The target is a chalcone isomerase family protein from an unclassified Thiomonas.

Target sequence: MAASTSSSSPCVGRAERQARRGALLDGLACMVWPAFVPRARASVEAGHGAPACVARALPGARLSGSAELRWWGLDIYRAWLWVGPHGLDTSRLGAQAFALELRYARSLRGRDIADKSAELIARLGLGSPAQRRAWHASMRAMFPDVHAGDTLVGLYRPQPQGGGRSRFVFDGRVVGDIEGQDFAQAFFSIWLSPRTSEPALRQALLAGVEQAR

Starting antibody Fv, numbered sequentially along each chain: VH: DVQLQESGPSLVKPSQTLSLTCSVTGDSIALNIWSWIRKFPGNRLEYMGYVYYSGDTYYNPSLKSRISITRDTSKNQYYLDLNSVTTEDTATYYCANGHGNYWGQGTLVTVSA VL: DIVLTQSPATLSVTPGNSVSLSCRASQSIDVDLHWYQQKSHESPRLLIKYTDQLESGIPSRFRGRGRGTRFRLSINSVETEDFGMYFCQQSFDYPYTFGGGTKLEIK

A model of the two together, with the target as the first chain:
């Protein structure tokens, strides 16, 4: 028996509604300071620690950064990136453990989350057509419907022999695993690739990853 | 409804290759993980290995030099080849999906001279 | 390889009584422990996944608990169809492994 869908690991993360930070600076033209200052902080909201599932799976987990995703003026979710003590090399996501925690701000169907994820992976040009079909089917089967305040954690751990496992945890319960370093590289590139459709979100999530070496 | 069925010889001679087929209906073999498990006399179960939807395989290290798992997505089948068998390979062989909630009926393979 | 040790090897019970079966892992496997039932001449049947999650169609008299290295399967008010072999299986690390089994038999 390999990986299967489950909901037995509690992750204790309290969902909090984030306030949008919308400071506007006039006179900006403003290669000088515009939006990146408010969103570049790698800071934890008061009382926001790593979910229990992250702390157990990623010893020494630390917050790299957090940010909100908005579309058409609507809050979709807040994201936190958790990394190990050695940081994260986004060019080789399958080589290191990390976790992406999403707290949703609105209701979405699990199937719509899966369909959008598959679309974004395809736009990044990642995975063969057969891999993308298999990944899409797996995500559709396991991603839950979410409501405002619900938390979905994507947790990646490499495994011996060059494999790896992406585990999805919904409000503390395992809902499924997807095997393979290729999936982890494809899926988490949605947020972490230099070619992401959301570069400001990427920058904020990676703020705590060491960049000067 | 997913159904798996093993087929192949029930008797194999020592030093030969044991070859089994798992036929799958109700699911596409290209979209899941598929495994082989065997049960020895005396009720010991051994996970032999599996094939990912990418085509990549993982084998139990105890069998690594002898085992091959392959698939034919056009026939919706996957296969076990176990080389150089001995009487200690006598077991009931099962195919199963990666989640472990669908199993074939099992096929007894006896290795004897 | 992660070794799973099941105890007792055989458990005799009168229908209607409750039982508990043990599975111990040689290292922490967090919650990645699954329980199977196998009756004579049948394939293994998944009962519980990820320690405590009942598989669809499995009666609520089956319950799992545990974390780390110690796990238990409980059957409340055993019924005659419950007799057979019970195996634990881990999916924490490759190769995946099974316990040696517990035979549940009528007293």
């Amino acid at each position: 028996m390999a990986a299967s869908t489950s909901s037995s690991s509690p992750c204790v993360g309290r969902a909090e509604r984030q306030a949008r930070r919308g400071a506007l600076l006039d006179g900006l033209a403003c290669m000088v300071w515009p939006a990146f200052v408010p969103r570049a902080r790698a800071s934890v909201e008061a009382g926001h620690g790593a979910p229990a599932c992250v702390a157990r799976a990623l010893p020494g987990a630390r917050l790299s950064g957090s940010a909100e995703l908005r579309w058409w003026g609507l809050d979709i979710y807040r994201a936190w990136l958790w990394v190990g003590p050695h940081g994260l090399d986004t060019s080789r996501l399958g080589a290191q453990a990390f976790a992406l925690e999403l707290r949703y701000a609105r209701s979405l169907r699990g199937r719509d989350i899966a369909d959008k994820s598959a679309e974004l992976i395809a736009r990044l040009g990642l995975g063969s057509p057969a891999q993308r079909r298999a990944w899409h089917a797996s995500m559709r089967a396991m991603f839950p419907d979410v409501h405002a305040g619900d938390t979905l954690v994507g947790l990646y751990r490499p495994q011996p022999q060059g494999g790896g496992r992406s585990r999805f945890v919904f409000d503390g319960r395992v809902v499924g695993d997807i095997e393979g370093q290729d999936f982890a590289q494809a899926f988490f590139s949605i947020w972490l690739s230099p070619r992401t459709s959301e570069p400001a979100l990427r920058q904020a999530l990676l703020a705590g990853v060491e960049q000067a070496r | 409804d997913v159904q798996l069925q093993e087929s192949g010889p029930s008797l194999v001679k020592p030093s030969q290759t044991l070859s089994l087929t798992c036929s799958v209906t109700g699911d596409s073999i290209a979209l899941n993980i598929w495994s082989w498990i065997r049960k020895f006399p005396g009720n010991r179960l051994e996970y032999m290995g599996y094939v990912y939807y990418s085509g990549d395989t993982y084998y139990n290290p105890s069998l690594k030099s002898r085992i091959s798992i392959t698939r034919d997505t056009s026939k919706n089948q996957y296969y076990l080849d176990l080389n150089s068998v001995t009487t200690e390979d006598t077991a009931t062989y099962y195919c199963a999906n990666g989640h472990g909630n669908y199993w074939g009926q099992g096929t007894l393979v006896t290795v004897s001279a | 390889d992660i070794v799973l040790t099941q105890s007792p090897a055989t458990l005799s019970v009168t229908p209607g009584n409750s039982v508990s079966l043990s599975c111990r892992a040689s290292q922490s496997i967090d919650v990645d422990l699954h329980w199977y039932q196998q009756k004579s001449h049948e394939s293994p049947r998944l009962l519980i996944k990820y320690t405590d999650q009942l598989e669809s169609g499995i009666p609520s008299r089956f319950r799992g608990r545990g974390r780390g290295t110690r796990f238990r399967l409980s059957i409340n008010s055993v019924e005659t169809e419950d007799f057979g072999m019970y195996f634990c299986q881990q999916s924490f690390d490759y190769p995946y492994t099974f316990g040696g089994g517990t035979k549940l038999e009528i007293k």

Nothing here is measured: all structures and effects on binding are model predictions.

What happens when VH Gly100 goes to Gln and VL Asp30 to Val? The pair is predicted to be damaging, and the variant cannot be placed reliably. Gly100 has no consistent target contact, while valine cannot replace Asp30's salt bridge to target Arg56. Either edit could be responsible.

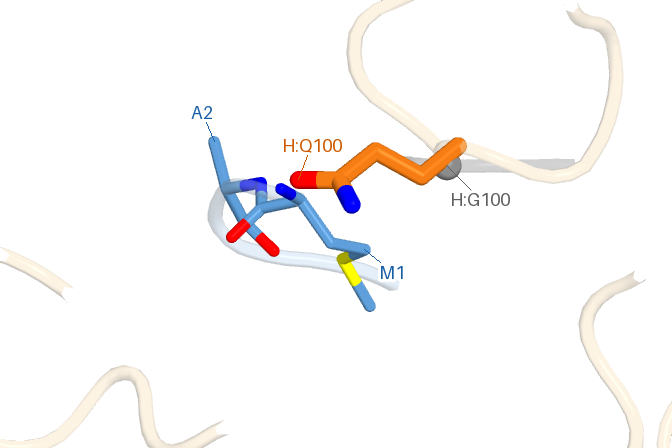
VH Gly100 (gray) to Gln (orange), overlaid on the baseline pose near target Met1 and Ala2 (blue). In every panel, a dashed line is a polar contact in that particular model; the text follows the consensus of the predictions, so the two can differ.

What does VL Asp93 to Asn do? It is predicted to strengthen binding greatly and becomes the baseline. In CDR-L3, the aspartate has no lasting contact, whereas asparagine hydrogen-bonds to target Arg157 and rests against Pro160. The backbone of VL Phe92 also switches its hydrogen bonding from target Arg165 to Arg157, suggesting that a neutral side chain lets the loop settle differently.

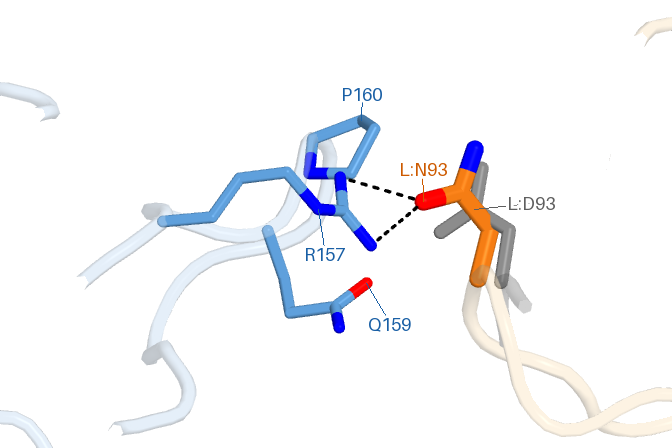
VL Asp93 to Asn, with target Arg157, Gln159 and Pro160.

How does VH Asp56 to Lys with VH Gly98 to Tyr fare? The combination is computed to be favorable, and both edits are kept. Neither original residue engages the target steadily. Lys56 only grazes target Gly162, but Tyr98, in CDR-H3, packs against and hydrogen-bonds to target Glu179. Tyrosine looks the likelier contributor, though the pose moves and neither edit is tested alone.

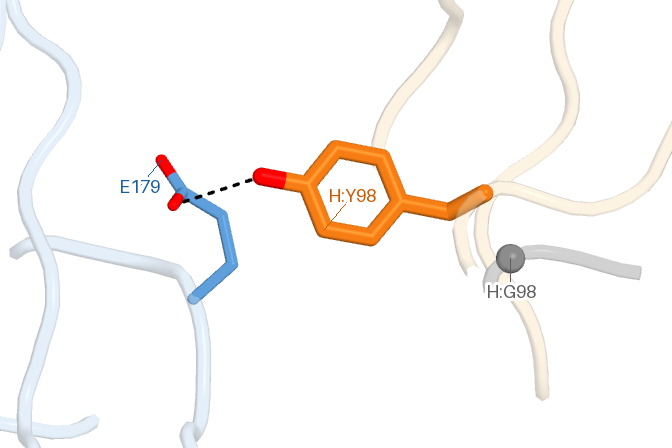
VH Gly98 to Tyr, with target Glu179.

And VL Asp32 to Glu? This variant is expected to be a far weaker binder, with no dependable pose. In CDR-L1, Asp32 forms salt bridges with Arg165 and Arg167 on a target strand. Glutamate keeps the charge, so its extra length probably spoils the fit.

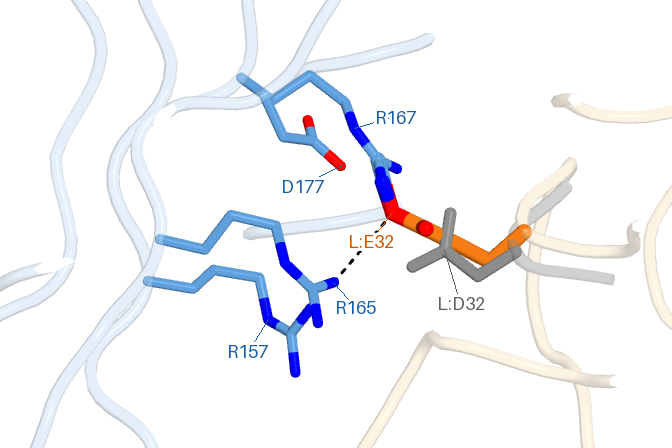
VL Asp32 to Glu, with target Arg157, Arg165, Arg167 and Asp177.

What follows from VL Asn93 to Glu? The edit is predicted to weaken binding. Glutamate lies against target Pro160 but loses the hydrogen bond to Arg157. Both acids do worse here than asparagine, so a nearby arginine apparently does not guarantee a useful salt bridge.

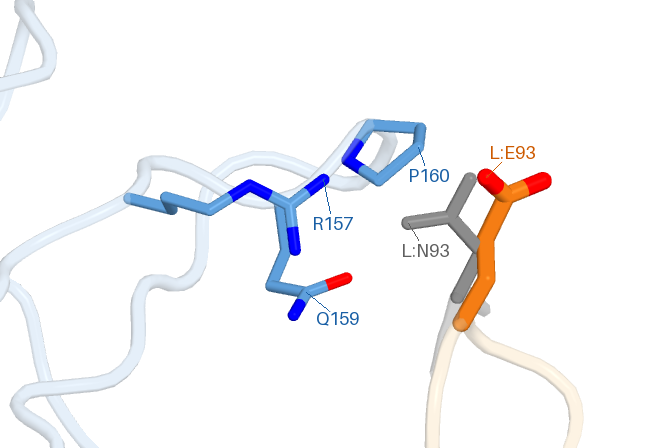
VL Asn93 to Glu, with target Arg157, Gln159 and Pro160.

Does VH Leu31 to Ala matter? It is predicted to be tolerated, with no clear gain, so the baseline stands. Leucine in CDR-H1 leans on Ala130 and Arg133 of a target helix, while alanine just brushes Ala134 in a shifted pose. That packing seems dispensable.

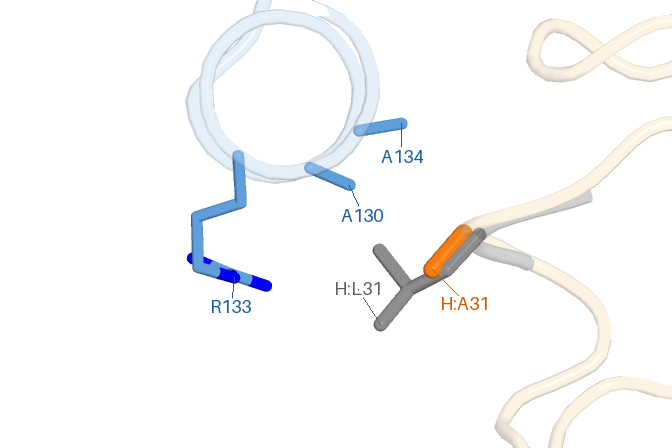
VH Leu31 to Ala, with target Ala130, Arg133 and Ala134.

What about VH Tyr53 to Phe with VH Tyr98 to Gly? Together they are computed to be unfavorable. Phe53 preserves the packing against target Ala134 and Trp135 and adds Gln131. Glycine gives up Tyr98's hold on target Glu179, and VH Tyr50 loses its hydrogen bond there as the pose moves. These losses are the more plausible cause.

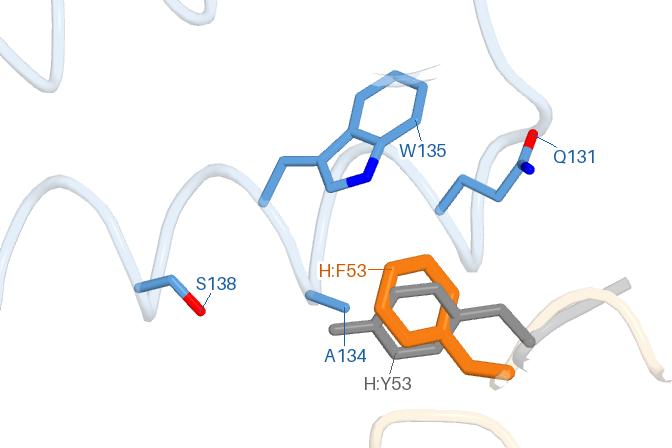
VH Tyr53 to Phe, with target Gln131, Ala134, Trp135 and Ser138.

Where do VH Tyr58 to Glu and VL Phe92 to Trp lead? The result is expected to be a weaker binder. Trp92 retains backbone hydrogen bonds to target Arg157 and Gln159 and adds packing against Ala57. Tyr58, in CDR-H2, lies against target Gly163, whereas glutamate merely skims that stretch. Losing the ring may outweigh the added packing.

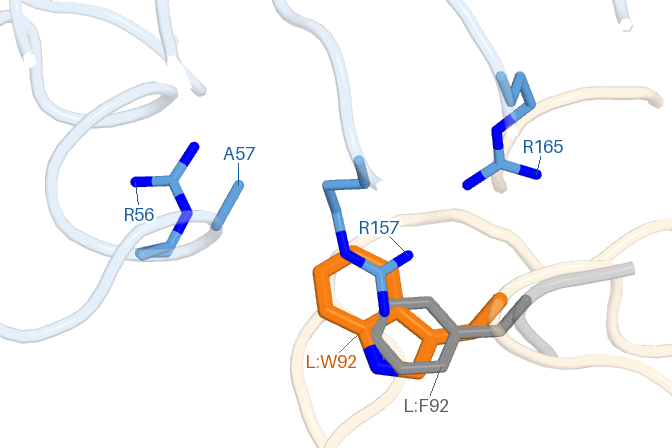
VL Phe92 to Trp, with target Arg56, Ala57, Arg157 and Arg165.

Suppose the edits are VH Tyr58 to Thr and VL Phe92 to Lys? These are predicted to be severely damaging, leaving no trustworthy pose. The rings that meet target Gly163 and Arg157 both disappear, and lysine brings positive charge toward an arginine-rich surface. Their separate effects are unknown.

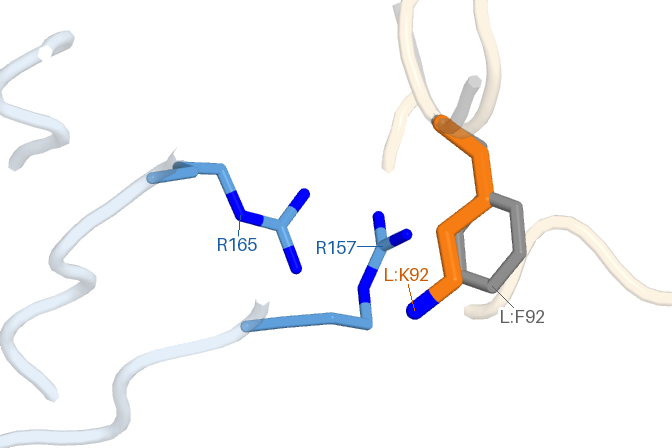
VL Phe92 to Lys, overlaid on the baseline pose near target Arg157 and Arg165.

How does VL Ser91 to Phe combine with VL Phe92 to Trp? The pair is predicted to be advantageous and joins the baseline. Ser91 hardly reaches target Arg165, but Phe91 hydrogen-bonds to it through the backbone, and Trp92 preserves the contacts with Arg157 and Gln159. As the pose shifts, VH Tyr98 and VL Tyr96 also bond to Arg165. The larger rings may reseat CDR-L3, though neither earns the credit alone.

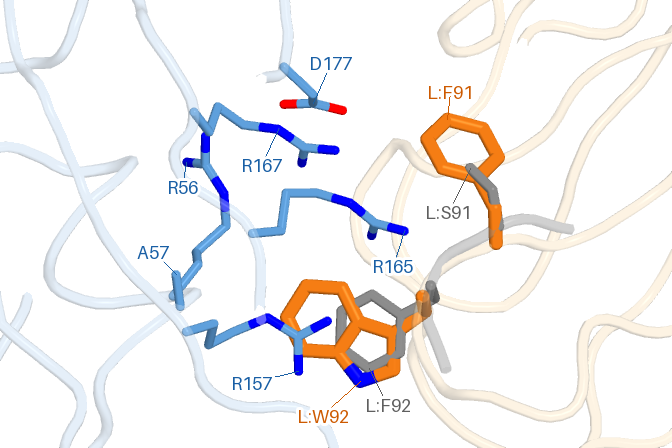
VL Ser91 to Phe and Phe92 to Trp, with target Arg56, Ala57, Arg157, Arg165, Arg167 and Asp177.

What comes of VH Leu31 to Phe with VL Tyr50 to Ser? The edits are predicted to weaken binding. Phe31 meets the same target helix residues as leucine. In CDR-L2, Tyr50 covers target Val174 and Asp177 and hydrogen-bonds to the latter, while serine makes no stable contact, making it the likelier cause.

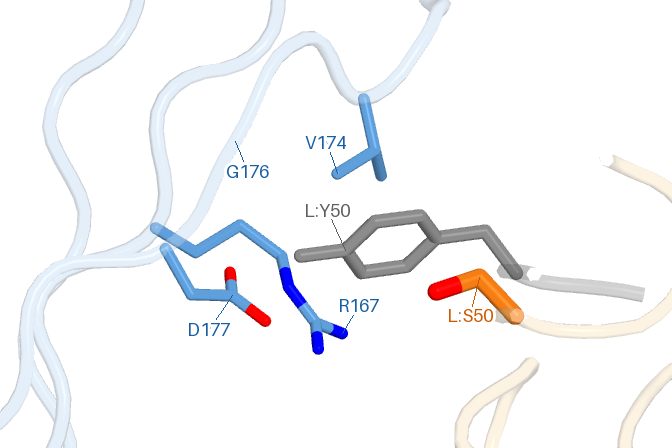
VL Tyr50 to Ser, with target Arg167, Val174, Gly176 and Asp177.

And VL Tyr50 to Asp alone? It is computed to be strongly unfavorable, and the pose becomes uncertain. Aspartate removes the ring and would put negative charge near target Asp177. Both replacements point to a need for tyrosine's reach and packing.

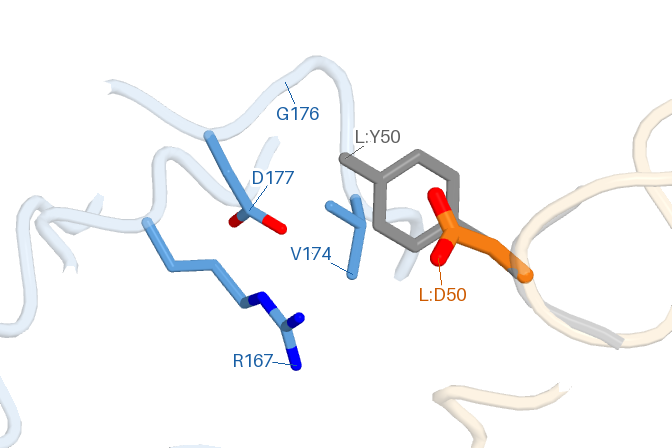
VL Tyr50 to Asp, overlaid on the baseline pose near target Arg167, Val174, Gly176 and Asp177.

What is the effect of VH Tyr52 to Asn with VL Tyr96 to Leu? They are predicted to be tolerated, leaving the baseline in place. Asn52 still hydrogen-bonds to target Glu179 but lacks tyrosine's packing, and Leu96 drops the bond to target Arg165. In the shifted pose VH Tyr98 loses its hydrogen bonds, while VH Tyr50 and Tyr53 gain bonds to Glu179, perhaps compensating.

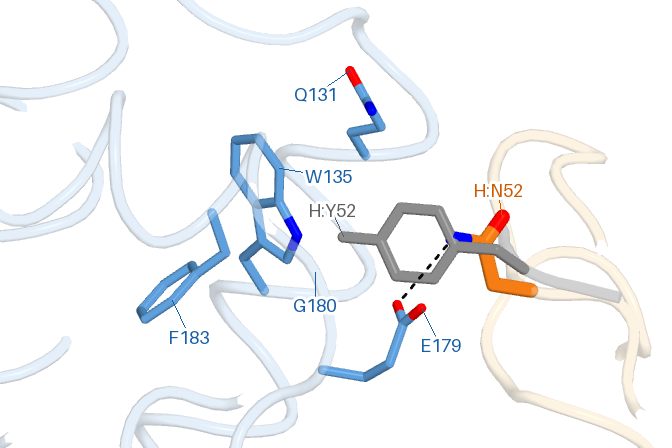
VH Tyr52 to Asn, with target Gln131, Trp135, Glu179, Gly180 and Phe183.

How do VL Val31 to Ala and VL Asn93 to Leu compare? The variant is expected to bind about as well and is not adopted. Alanine loses only glancing contact with target Arg167 and Val174. Leu93 stays against target Pro160 without bonding to Arg157, suggesting that avoiding an acid at 93 matters more than that hydrogen bond.

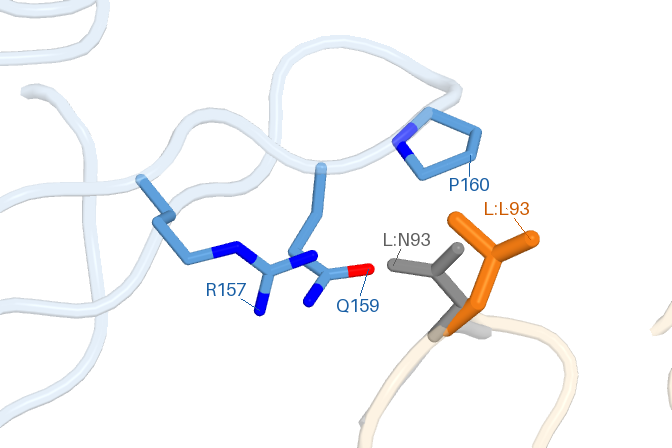
VL Asn93 to Leu, with target Arg157, Gln159 and Pro160.

What if VL Asp52 goes to Asn? The edit is computed to be neutral, so aspartate stays. Its CDR-L2 salt bridge to target Arg173 vanishes with nothing in its place, implying that this pairing contributes little.

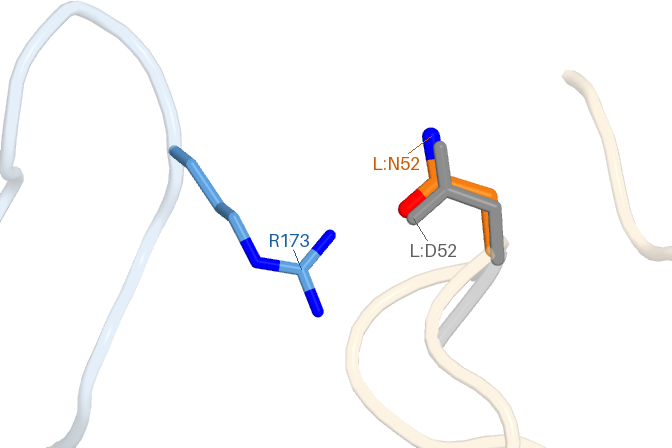
VL Asp52 to Asn, with target Arg173.

What do VH Leu31 to Gln and VL Asp52 to Trp do? They are predicted to be damaging. Gln31 only grazes target Arg133 and Ala134, and Trp52 trades the salt bridge for faint contact with Arg173. Similar losses are tolerated singly in earlier variants, so the contacts do not readily explain this result.

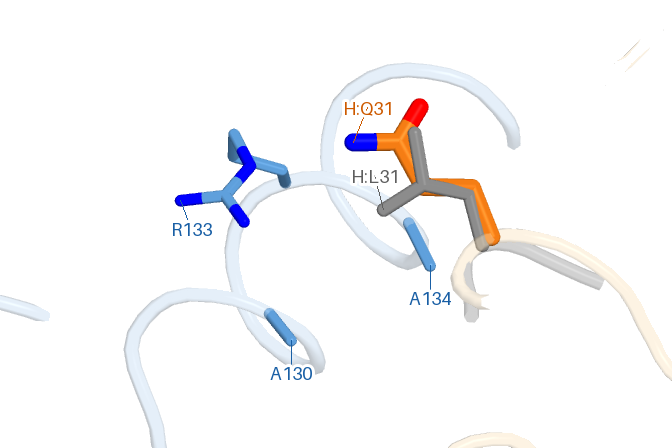
VH Leu31 to Gln, with target Ala130, Arg133 and Ala134.

The best design carries VH Asp56 to Lys and Gly98 to Tyr, with VL Ser91 to Phe, Phe92 to Trp and Asp93 to Asn. It is expected to be a much stronger binder than the start.

Final sequence: VH: DVQLQESGPSLVKPSQTLSLTCSVTGDSIALNIWSWIRKFPGNRLEYMGYVYYSGKTYYNPSLKSRISITRDTSKNQYYLDLNSVTTEDTATYYCANYHGNYWGQGTLVTVSA VL: DIVLTQSPATLSVTPGNSVSLSCRASQSIDVDLHWYQQKSHESPRLLIKYTDQLESGIPSRFRGRGRGTRFRLSINSVETEDFGMYFCQQFWNYPYTFGGGTKLEIK

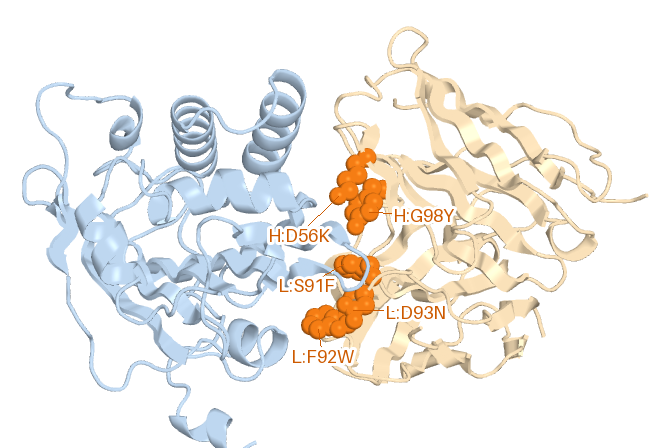
The final complex, with the target pale blue, the binder pale orange and the changed side chains as orange spheres.

Against this target, the predictions favor a short acid at VL 32 for target Arg165 and Arg167, tyrosine at VL 50 for target Val174 and Asp177, and an uncharged residue at VL 93 beside target Pro160. On evidence from paired edits, they also favor large aromatics at VL 91 and 92, tyrosine at VH 98 for target Glu179 and Arg165, and keeping VH Tyr58 and VL Asp30. VH 31 and VL 52 accept some changes. The predictions argue against lengthening VL Asp32, shrinking VL Tyr50, placing an acid at VL 93 and, less certainly, putting lysine at VL 92.